# Designing a minibinder against a DUF374 protein

The target is a DUF374 domain-containing protein from Armatimonadota.

Target sequence: MKNWWRRVRPRVLGGLAAGFIRLLGATFRITTLGEVPVQEPGKGMILCVWHALTLPSAQKHKHKGIWALFSLSKDGELQSKVFQGLGYRVIRGSTGRGGARALVECIRVLKQGDVMAITPDGPRGPDRKVQPGVLVMAQKSGAMLVPLAAAARPCWFAPSWDRYVIPFPFARVVIAYGEQIEIAEDAGEEGISRAHEALQSALESVEEQAWSSLGVKPKRGRA

Starting binder sequence: MDLEKQIYVMKRLLAALDKVEENGGSEDAQRKIDRIYELMEEYMEAKTDEQLDEILEELKKVL

Here is the predicted structure of the unmutated complex.
Amino acid sequence: MKNWWRRVRPRVLGGLAAGFIRLLGATFRITTLGEVPVQEPGKGMILCVWHALTLPSAQKHKHKGIWALFSLSKDGELQSKVFQGLGYRVIRGSTGRGGARALVECIRVLKQGDVMAITPDGPRGPDRKVQPGVLVMAQKSGAMLVPLAAAARPCWFAPSWDRYVIPFPFARVVIAYGEQIEIAEDAGEEGISRAHEALQSALESVEEQAWSSLGVKPKRGRA
Amino acid sequence: MDLEKQIYVMKRLLAALDKVEENGGSEDAQRKIDRIYELMEEYMEAKTDEQLDEILEELKKVL
């Protein structure tokens, strides 16, 4: 049958898509709301952004040696190519295989004082719900959590679980930053739970600020 | 799944991994490390509190 075509076609389309996404991103007209985070020397930082908002967000933070985590799936491979072309460093881990080791690697690079971008709602959602892993990662590494959001006008909201945002060429893109969140090394589960609520609220707030500044009512995904 | 239980189990798994890695480079230590990583993969797939409880019970057997 056409098994070779099914295997080769995704790689070819993936390469073309990555190139297109990089060119598209170069056209974005980016402005910011809130204070752009300044990293404390020797202290790691986790840029937290919803999965749906990663395309416009990645353009703002390109070529800074920021780490990103992607699965071994075909979608993760495409995202890895795009982000590497934008000057990100990549850690790969697949759900059910290598994901645990990837998590441990993320903690290690953050302990070294590096910056990492994480989507707190994960690659599978549910949409706009902070998962606990990023909080434990921050506590274990001592890294600061930096909530941010991106909005774009005009844009397309893809028919995905999170209504993934794809800005049009030359779109106005707004990146909104919230206050950094620190989780004490000795925080218990209740203390991390309070940090969970703080991060959730901060991510919701910065997203509202970003979309409101453009006069756009965003579409949301389903759980 | 209960958020506090999810946090507790992840912290237990990471702590156990740290402890075993700290204590040795033996074949027994490596077997425990491999098992803990397997439990962490199961944790990432877990969808129920019962699955988290099973992971905790299996972790006790490793240590």
């Amino acid at each position: 049958m056409k098994n070779w075509w099914r295997r080769v076609r995704p790689r070819v389309l993936g390469g073309l898509a990555a190139g297109f996404i990089r060119l598209l991103g170069a056209t974005f007209r980016i402005t910011t709301l809130g204070e752009v985070p300044v990293q404390e020397p020797g202290k790691g930082m986790i840029l937290c952004v919803w999965h749906a908002l990663t395309l416009p967000s990645a353009q703002k933070h390109k070529h800074k040696g920021i780490w990103a985590l992607f699965s071994l799936s075909k979608d993760g491979e495409l995202q890895s190519k795009v982000f590497q072309g934008l000057g990100y460093r990549v850690i790969r881990g697949s759900t059910g295989r290598g994901g645990a080791r990837a998590l441990v690697e993320c903690i290690r690079v953050l302990k070294q004082g590096d910056v990492m971008a994480i989507t707190p709602d994960g690659p599978r959602g549910p949409d706009r719900k902070v998962q606990p892993g990023v909080l434990v990662m921050a506590q274990k590494s001592g890294a600061m959590l930096v909530p941010l959001a991106a909005a774009a006008r005009p844009c397309w909201f893809a028919p995905s679980w999170d209504r993934y945002v794809i800005p049009f060429p030359f779109a106005r893109v707004v990146i909104a930053y919230g206050e950094q969140i620190e989780i004490a090394e000795d925080a218990g589960e209740e203390g991390i739970s309070r940090a969970h609520e703080a991060l959730q609220s901060a991510l919701e707030s910065v997203e509202e600020q970003a979309w409101s500044s453009l006069g756009v009512k965003p579409k949301r995904g389903r759980a | 799944m209960d958020l506090e239980k999810q946090i507790y189990v992840m912290k237990r798994l990471l702590a156990a991994l740290d402890k075993v890695e700290e204590n040795g480079g033996s074949e027994d230590a490596q077997r425990k490390i491999d098992r803990i990583y397997e439990l962490m993969e199961e944790y990432m797939e877990a969808k129920t509190d019962e699955q988290l409880d099973e992971i905790l019970e299996e972790l006790k057997k490793v240590l």

All structures and binding effects described here are predicted by computer, not measured in a laboratory.

## The second helix and the target's glycine-rich loop

Trial 1 makes the binder edits M40→N and E41→D. M40 rests on target A100, while E41 hydrogen-bonds to the target backbone from G96 to A100, where a loop enters a helix. The predicted effect on affinity is strongly detrimental. No reliable bound structure emerges. Aspartate may be too short to reach that backbone well, and asparagine too polar for its setting.

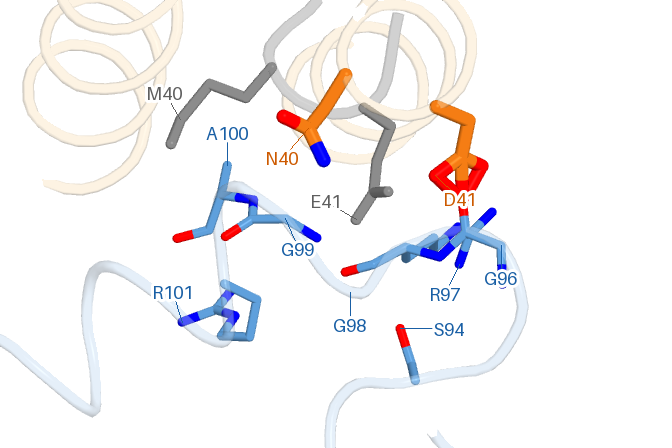
M40→N and E41→D beside target G96–R101, with old side chains gray, new ones orange and target residues blue. Throughout, dashed lines are the polar contacts of just the one model drawn; the text goes by what most predictions agree on, which may be fewer bonds.

Trial 2 combines K11→I, E41→D and M44→T. Binder K11 touches target V136 and I192 and hydrogen-bonds to Q139 and A187; binder M44 covers target G99, A100 and L103. With these edits, the modelled interaction is badly undermined. I11 and T44 only graze the target, and D41 makes no backbone bonds, suggesting that the shorter side chains lack reach.

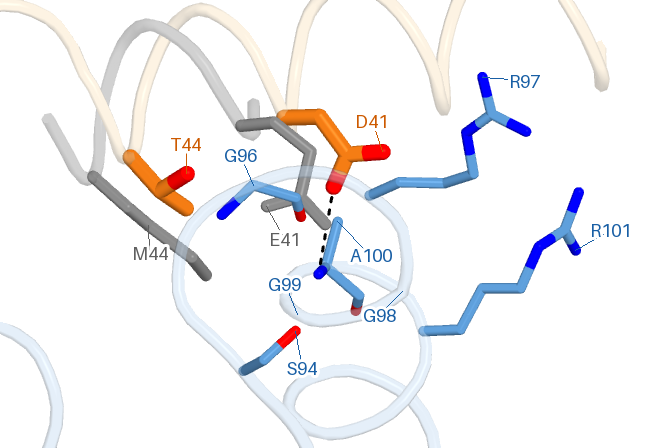
E41→D and M44→T beside target G96–R101.

Trial 3 pairs E41→Y at the loop with Y37→A, removing a ring that lies across target A100, R101 and V104. The result is predicted to bind far more loosely than the working design. Its placement is uncertain, but losing both the ring and the carboxylate plausibly unseats the binder's second helix.

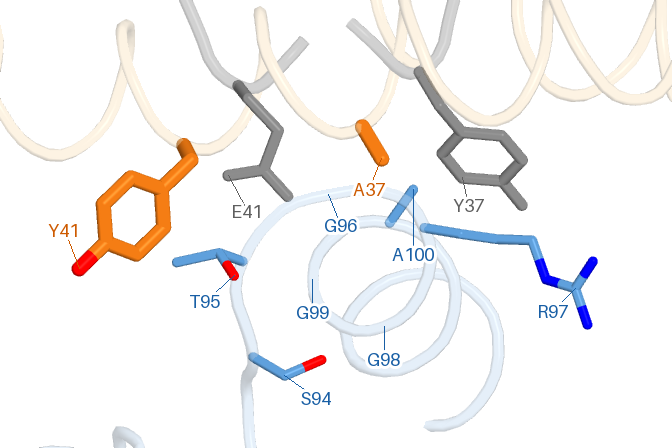
Y37→A and E41→Y near target S94–A100.

Trial 4 makes E4→M, where the glutamate skims target E189 and S193, along with Y37→P and M44→L, both facing target A100. The change sharply decreases predicted affinity. M4 settles against target E189, I192 and S193, but P37 touches only target R97, and L44 has no lasting contact. Proline probably also distorts the helix.

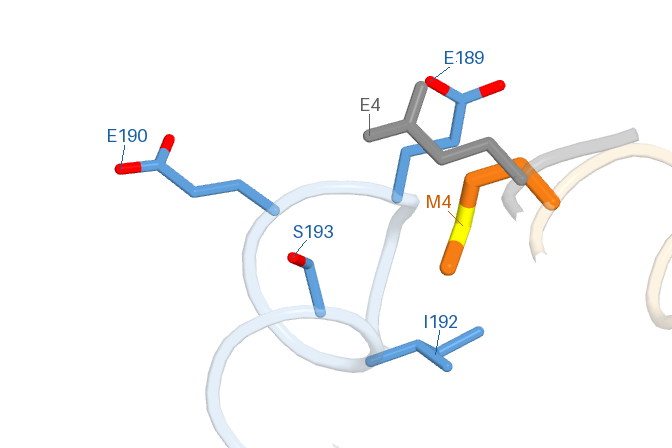
E4→M beside target E189, I192 and S193.

Trial 5 places rings at positions facing target G99 and A100, with E41→Y and M44→F. The expected effect on affinity is very harmful. Y41 leans on target R97 without backbone bonds, and F44 misses target L103. Bulk seems a poor substitute for hydrogen bonding here.

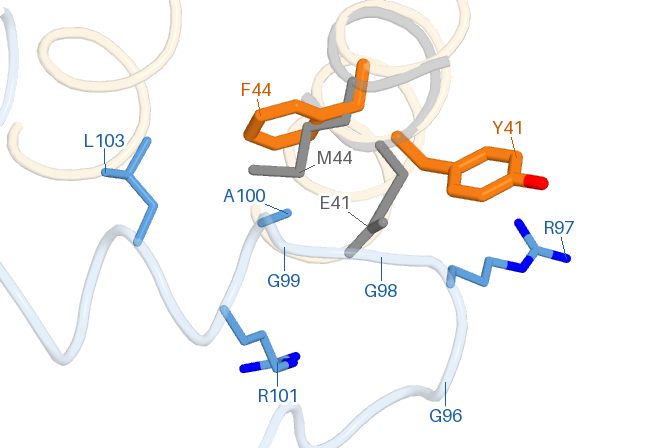
E41→Y and M44→F near target G96–R101 and L103.

## The first helix and the surface around target E189

Trial 6 makes Y8→R, K11→Y and M40→L. On the target, Y8 brushes E189, K11 bonds to Q139 and A187, and M40 meets A100. The computed interaction is essentially undisturbed, and the edits are not kept. R8 forms a salt bridge with target E189, while Y11 lies against target V136, Q139 and K140 and bonds to the E185 backbone. These gains may simply offset the lysine's lost bonds.

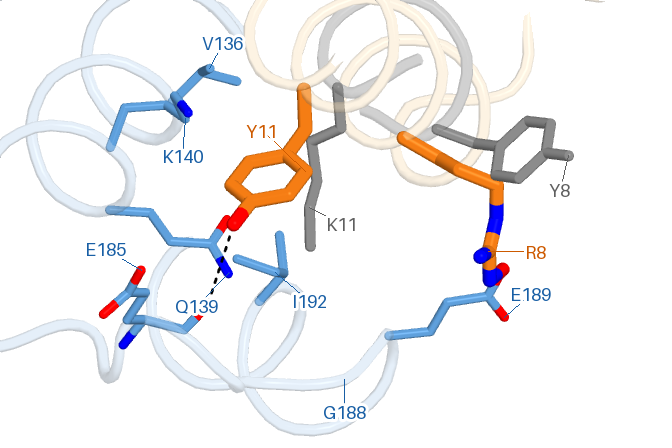
Y8→R and K11→Y among target V136, Q139, K140, E185 and E189.

Trial 7 revisits those first-helix sites with Y8→H and K11→Y, adding E41→D at the loop. This variant is modelled as a much looser binder. H8 hydrogen-bonds to target E189, but Y11 makes little contact, and D41 keeps a backbone bond only to target A100. Shortening E41 is again a likely cost.

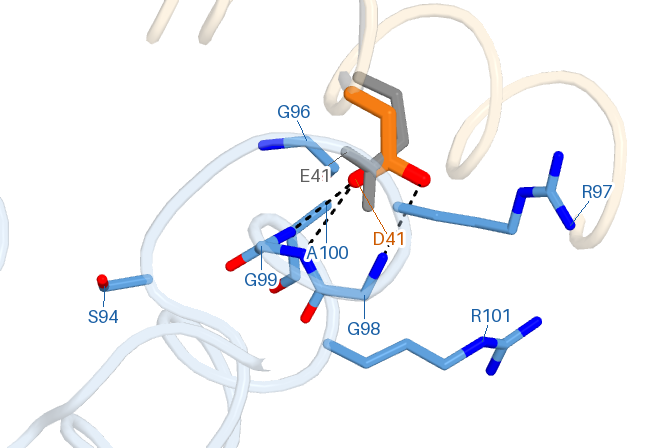
E41→D beside target G96–R101.

Trial 8 makes E4→I and I7→V. E4 hardly engages the target, whereas I7 sits among target P132, V136 and I192. The change increases predicted affinity, and both edits enter the working design. V7 keeps the same partners, and I4 presses against target E189, I192 and S193, although binder K11 loses some packing. Replacing an acid near target E189 with a nonpolar group may explain the gain, but neither edit is tested alone.

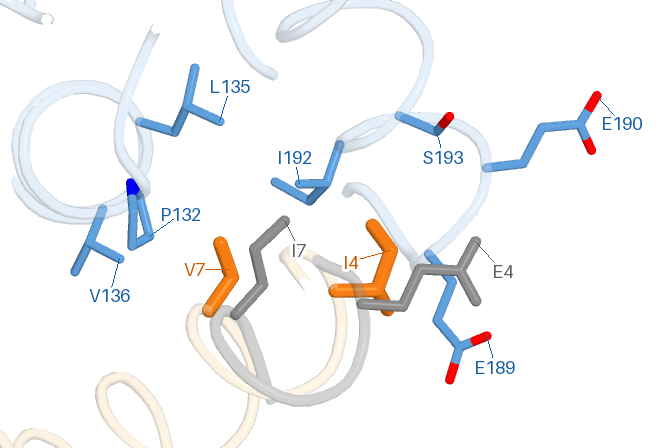
E4→I and I7→V against target P132, V136, E189, I192 and S193.

## The nonpolar face from target P132 to I107

Trial 9 makes Q6→I, L14→E and E41→R. On the target, Q6 touches P132, L14 meets I107 and K140, and E41 bonds to G99 and A100. The predicted effect is severely detrimental. No convincing complex forms. Plausibly, E14 puts charge against a nonpolar patch, while arginine cannot accept hydrogen bonds from backbone NH groups as glutamate does.

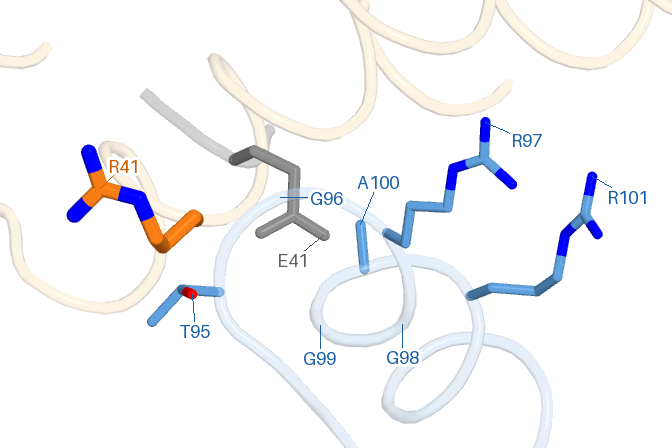
E41→R beside target T95–R101.

Trial 10 makes L3→K, V7→T and M40→F. L3 lies on target P132 and H196, V7 on target P132, V136 and I192, and M40 on target A100. Owing to these edits, the computed interaction is greatly weakened. The binding geometry is unresolved, perhaps because polar groups at positions 3 and 7 suit this greasy surface poorly.

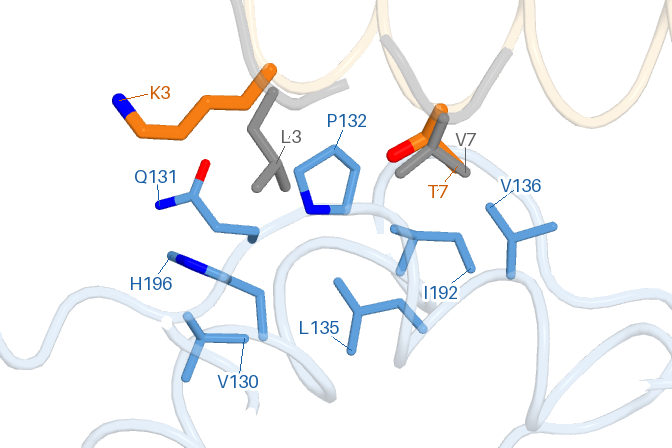
L3→K and V7→T, overlaid on the earlier design's pose, near target P132, V136, I192 and H196.

Trial 11 tests Y37→W and M44→L, whose original side chains share target A100 and extend to V104 and L103, respectively. The resulting binder is predicted to be looser than the working design. W37 keeps the tyrosine's partners, but L44 misses target L103, and binder D18 loses its salt bridge to target K140. Methionine's flexible reach may matter here.

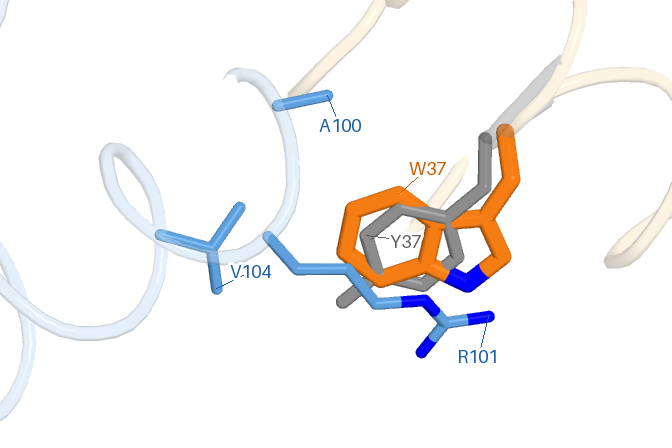
Y37→W over target A100, R101 and V104.

Trial 12 combines V7→L, facing target P132, V136 and I192, with E41→L at the loop. The change greatly lowers expected affinity. The binder cannot be placed with confidence. Leucine's inability to hydrogen-bond at position 41 is a likely cause, though L7 may contribute.

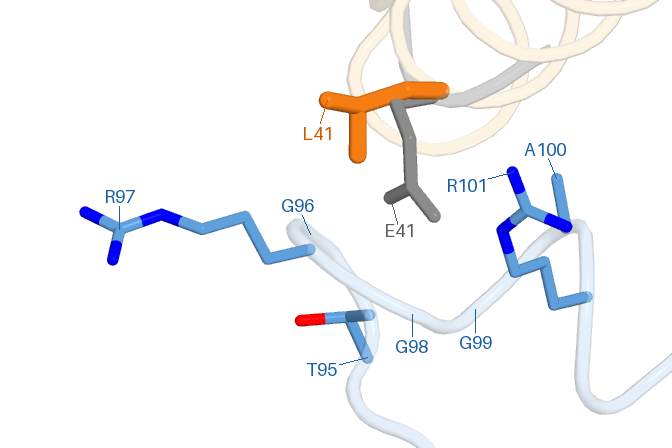
E41→L beside target T95–R101.

Trial 13 makes K11→Y and L17→F. K11 bonds to target Q139, and L17 just reaches target V104. The modelled effect on affinity is unfavorable. Y11 bonds to target E185 and F17 rests on target V104, but binder Y37 loses V104, and binder M44 loses target L103. Since K11→Y appears tolerated in trial 6, F17 may be crowding the second helix.

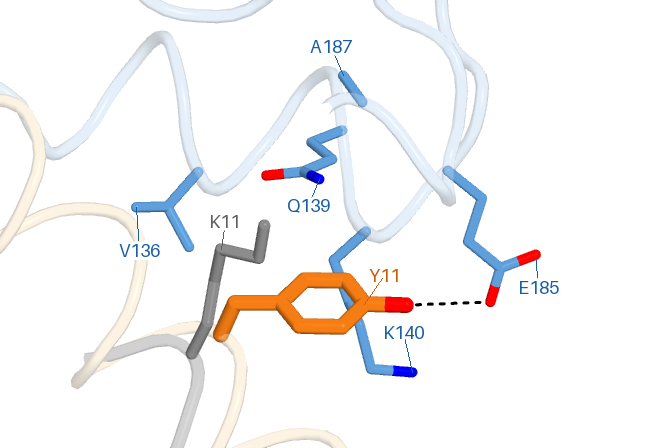
K11→Y near target Q139, K140 and E185.

Trial 14 makes L3→W, M10→Q and Y37→R. On the target, L3 touches P132 and H196, M10 spans L103 and V136, and Y37 covers A100, R101 and V104. Under these edits, the predicted interaction is heavily undermined. There is no dependable structure to inspect, but Q10 may bury a polar group, and R37 may repel target R101.

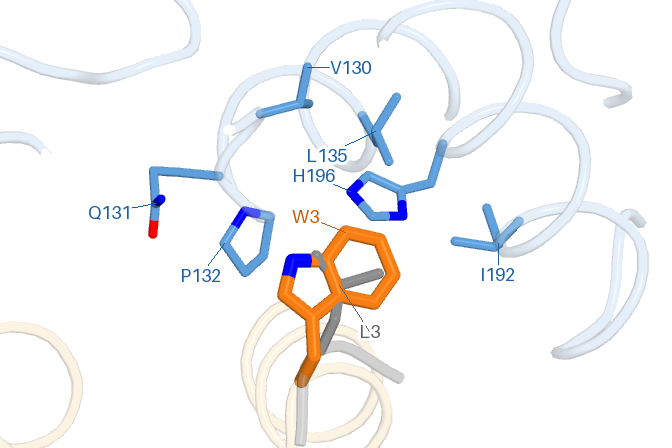
L3→W near target P132, L135 and H196.

Trial 15 makes M10→L, E42→M and Y43→W. M10 contacts target L103 and V136, E42 has no regular partner, and Y43 grazes target P132. The result is predicted to bind more tightly and becomes the working design. L10 retains the methionine's partners, W43 packs against target P132, and M42 stays off the interface. The larger ring is a plausible contributor, although the edits are not separated.

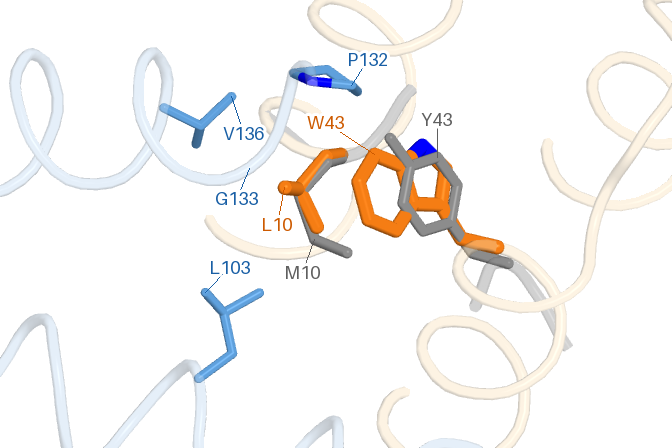
M10→L and Y43→W against target L103, P132, G133 and V136.

## The second helix beside target T95 and V104

Trial 16 makes M40→V, E41→G and E45→D. On the target, M40 now touches A100 and V104, E41 bonds to G96, G99 and A100, and E45 meets T95. The change decreases computed affinity. V40 loses target V104, while G41 and D45 make only glancing contact, so the smaller residues probably leave this surface underfilled.

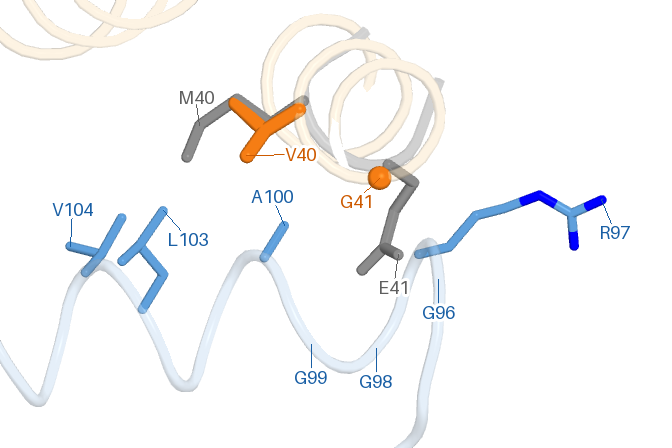
M40→V and E41→G near target G96–A100 and V104.

Trial 17 combines A15→L, at a site without stable target contact, with M40→F and E45→D, which face target V104 and T95, respectively. The expected effect on affinity is detrimental. L15 finds no partner, and D45 leaves target T95. F40 reaches target L103 as binder L10 loses it, suggesting that the ring displaces existing packing.

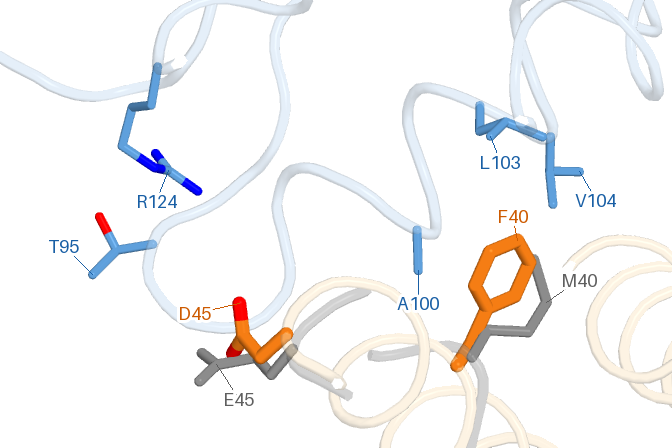
M40→F and E45→D near target T95, L103, V104 and R124.

Trial 18 pairs L17→V, at the fringe of target V104, with E41→T, replacing the loop's hydrogen-bond partner. As a result, the modelled interaction is weakened. T41 touches target G96 without backbone bonds, and binder D34 loses its salt bridge to target R101. Threonine likely lacks the reach and charge this site favors.

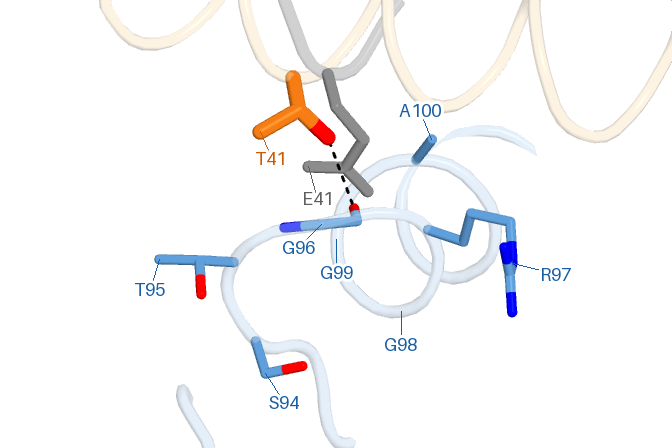
E41→T beside target S94–A100.

## The interface as a whole

The best design carries E4→I, I7→V, M10→L, E42→M and Y43→W, and is predicted to bind far better than the starting one.

Final sequence: MDLIKQVYVLKRLLAALDKVEENGGSEDAQRKIDRIYELMEMWMEAKTDEQLDEILEELKKVL

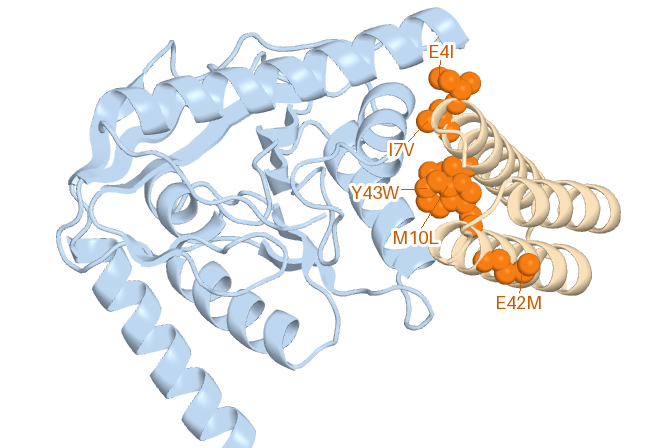
The final complex, with the target pale blue, the binder pale orange and side chains that differ from the start as orange spheres.

On the binder's first helix, the predictions favor aliphatic side chains at positions 3, 4, 7, 10 and 14, covering target P132, I192, V136, L103 and I107. On the second, they favor rings at 37 and 43 and flexible methionines at 40 and 44, with leucine apparently tolerated at 40. Binder K11, D18 and D34 add polar links to target Q139, K140 and R101, respectively.

The most consistent preference is for glutamate at binder position 41, whose carboxylate suits the exposed backbone where the target's loop becomes a helix. Every variant replacing it fares worse, though always alongside other edits. The predictions also argue against polar residues on the nonpolar face, proline within the second helix, and added bulk that gains a contact at a neighbor's expense.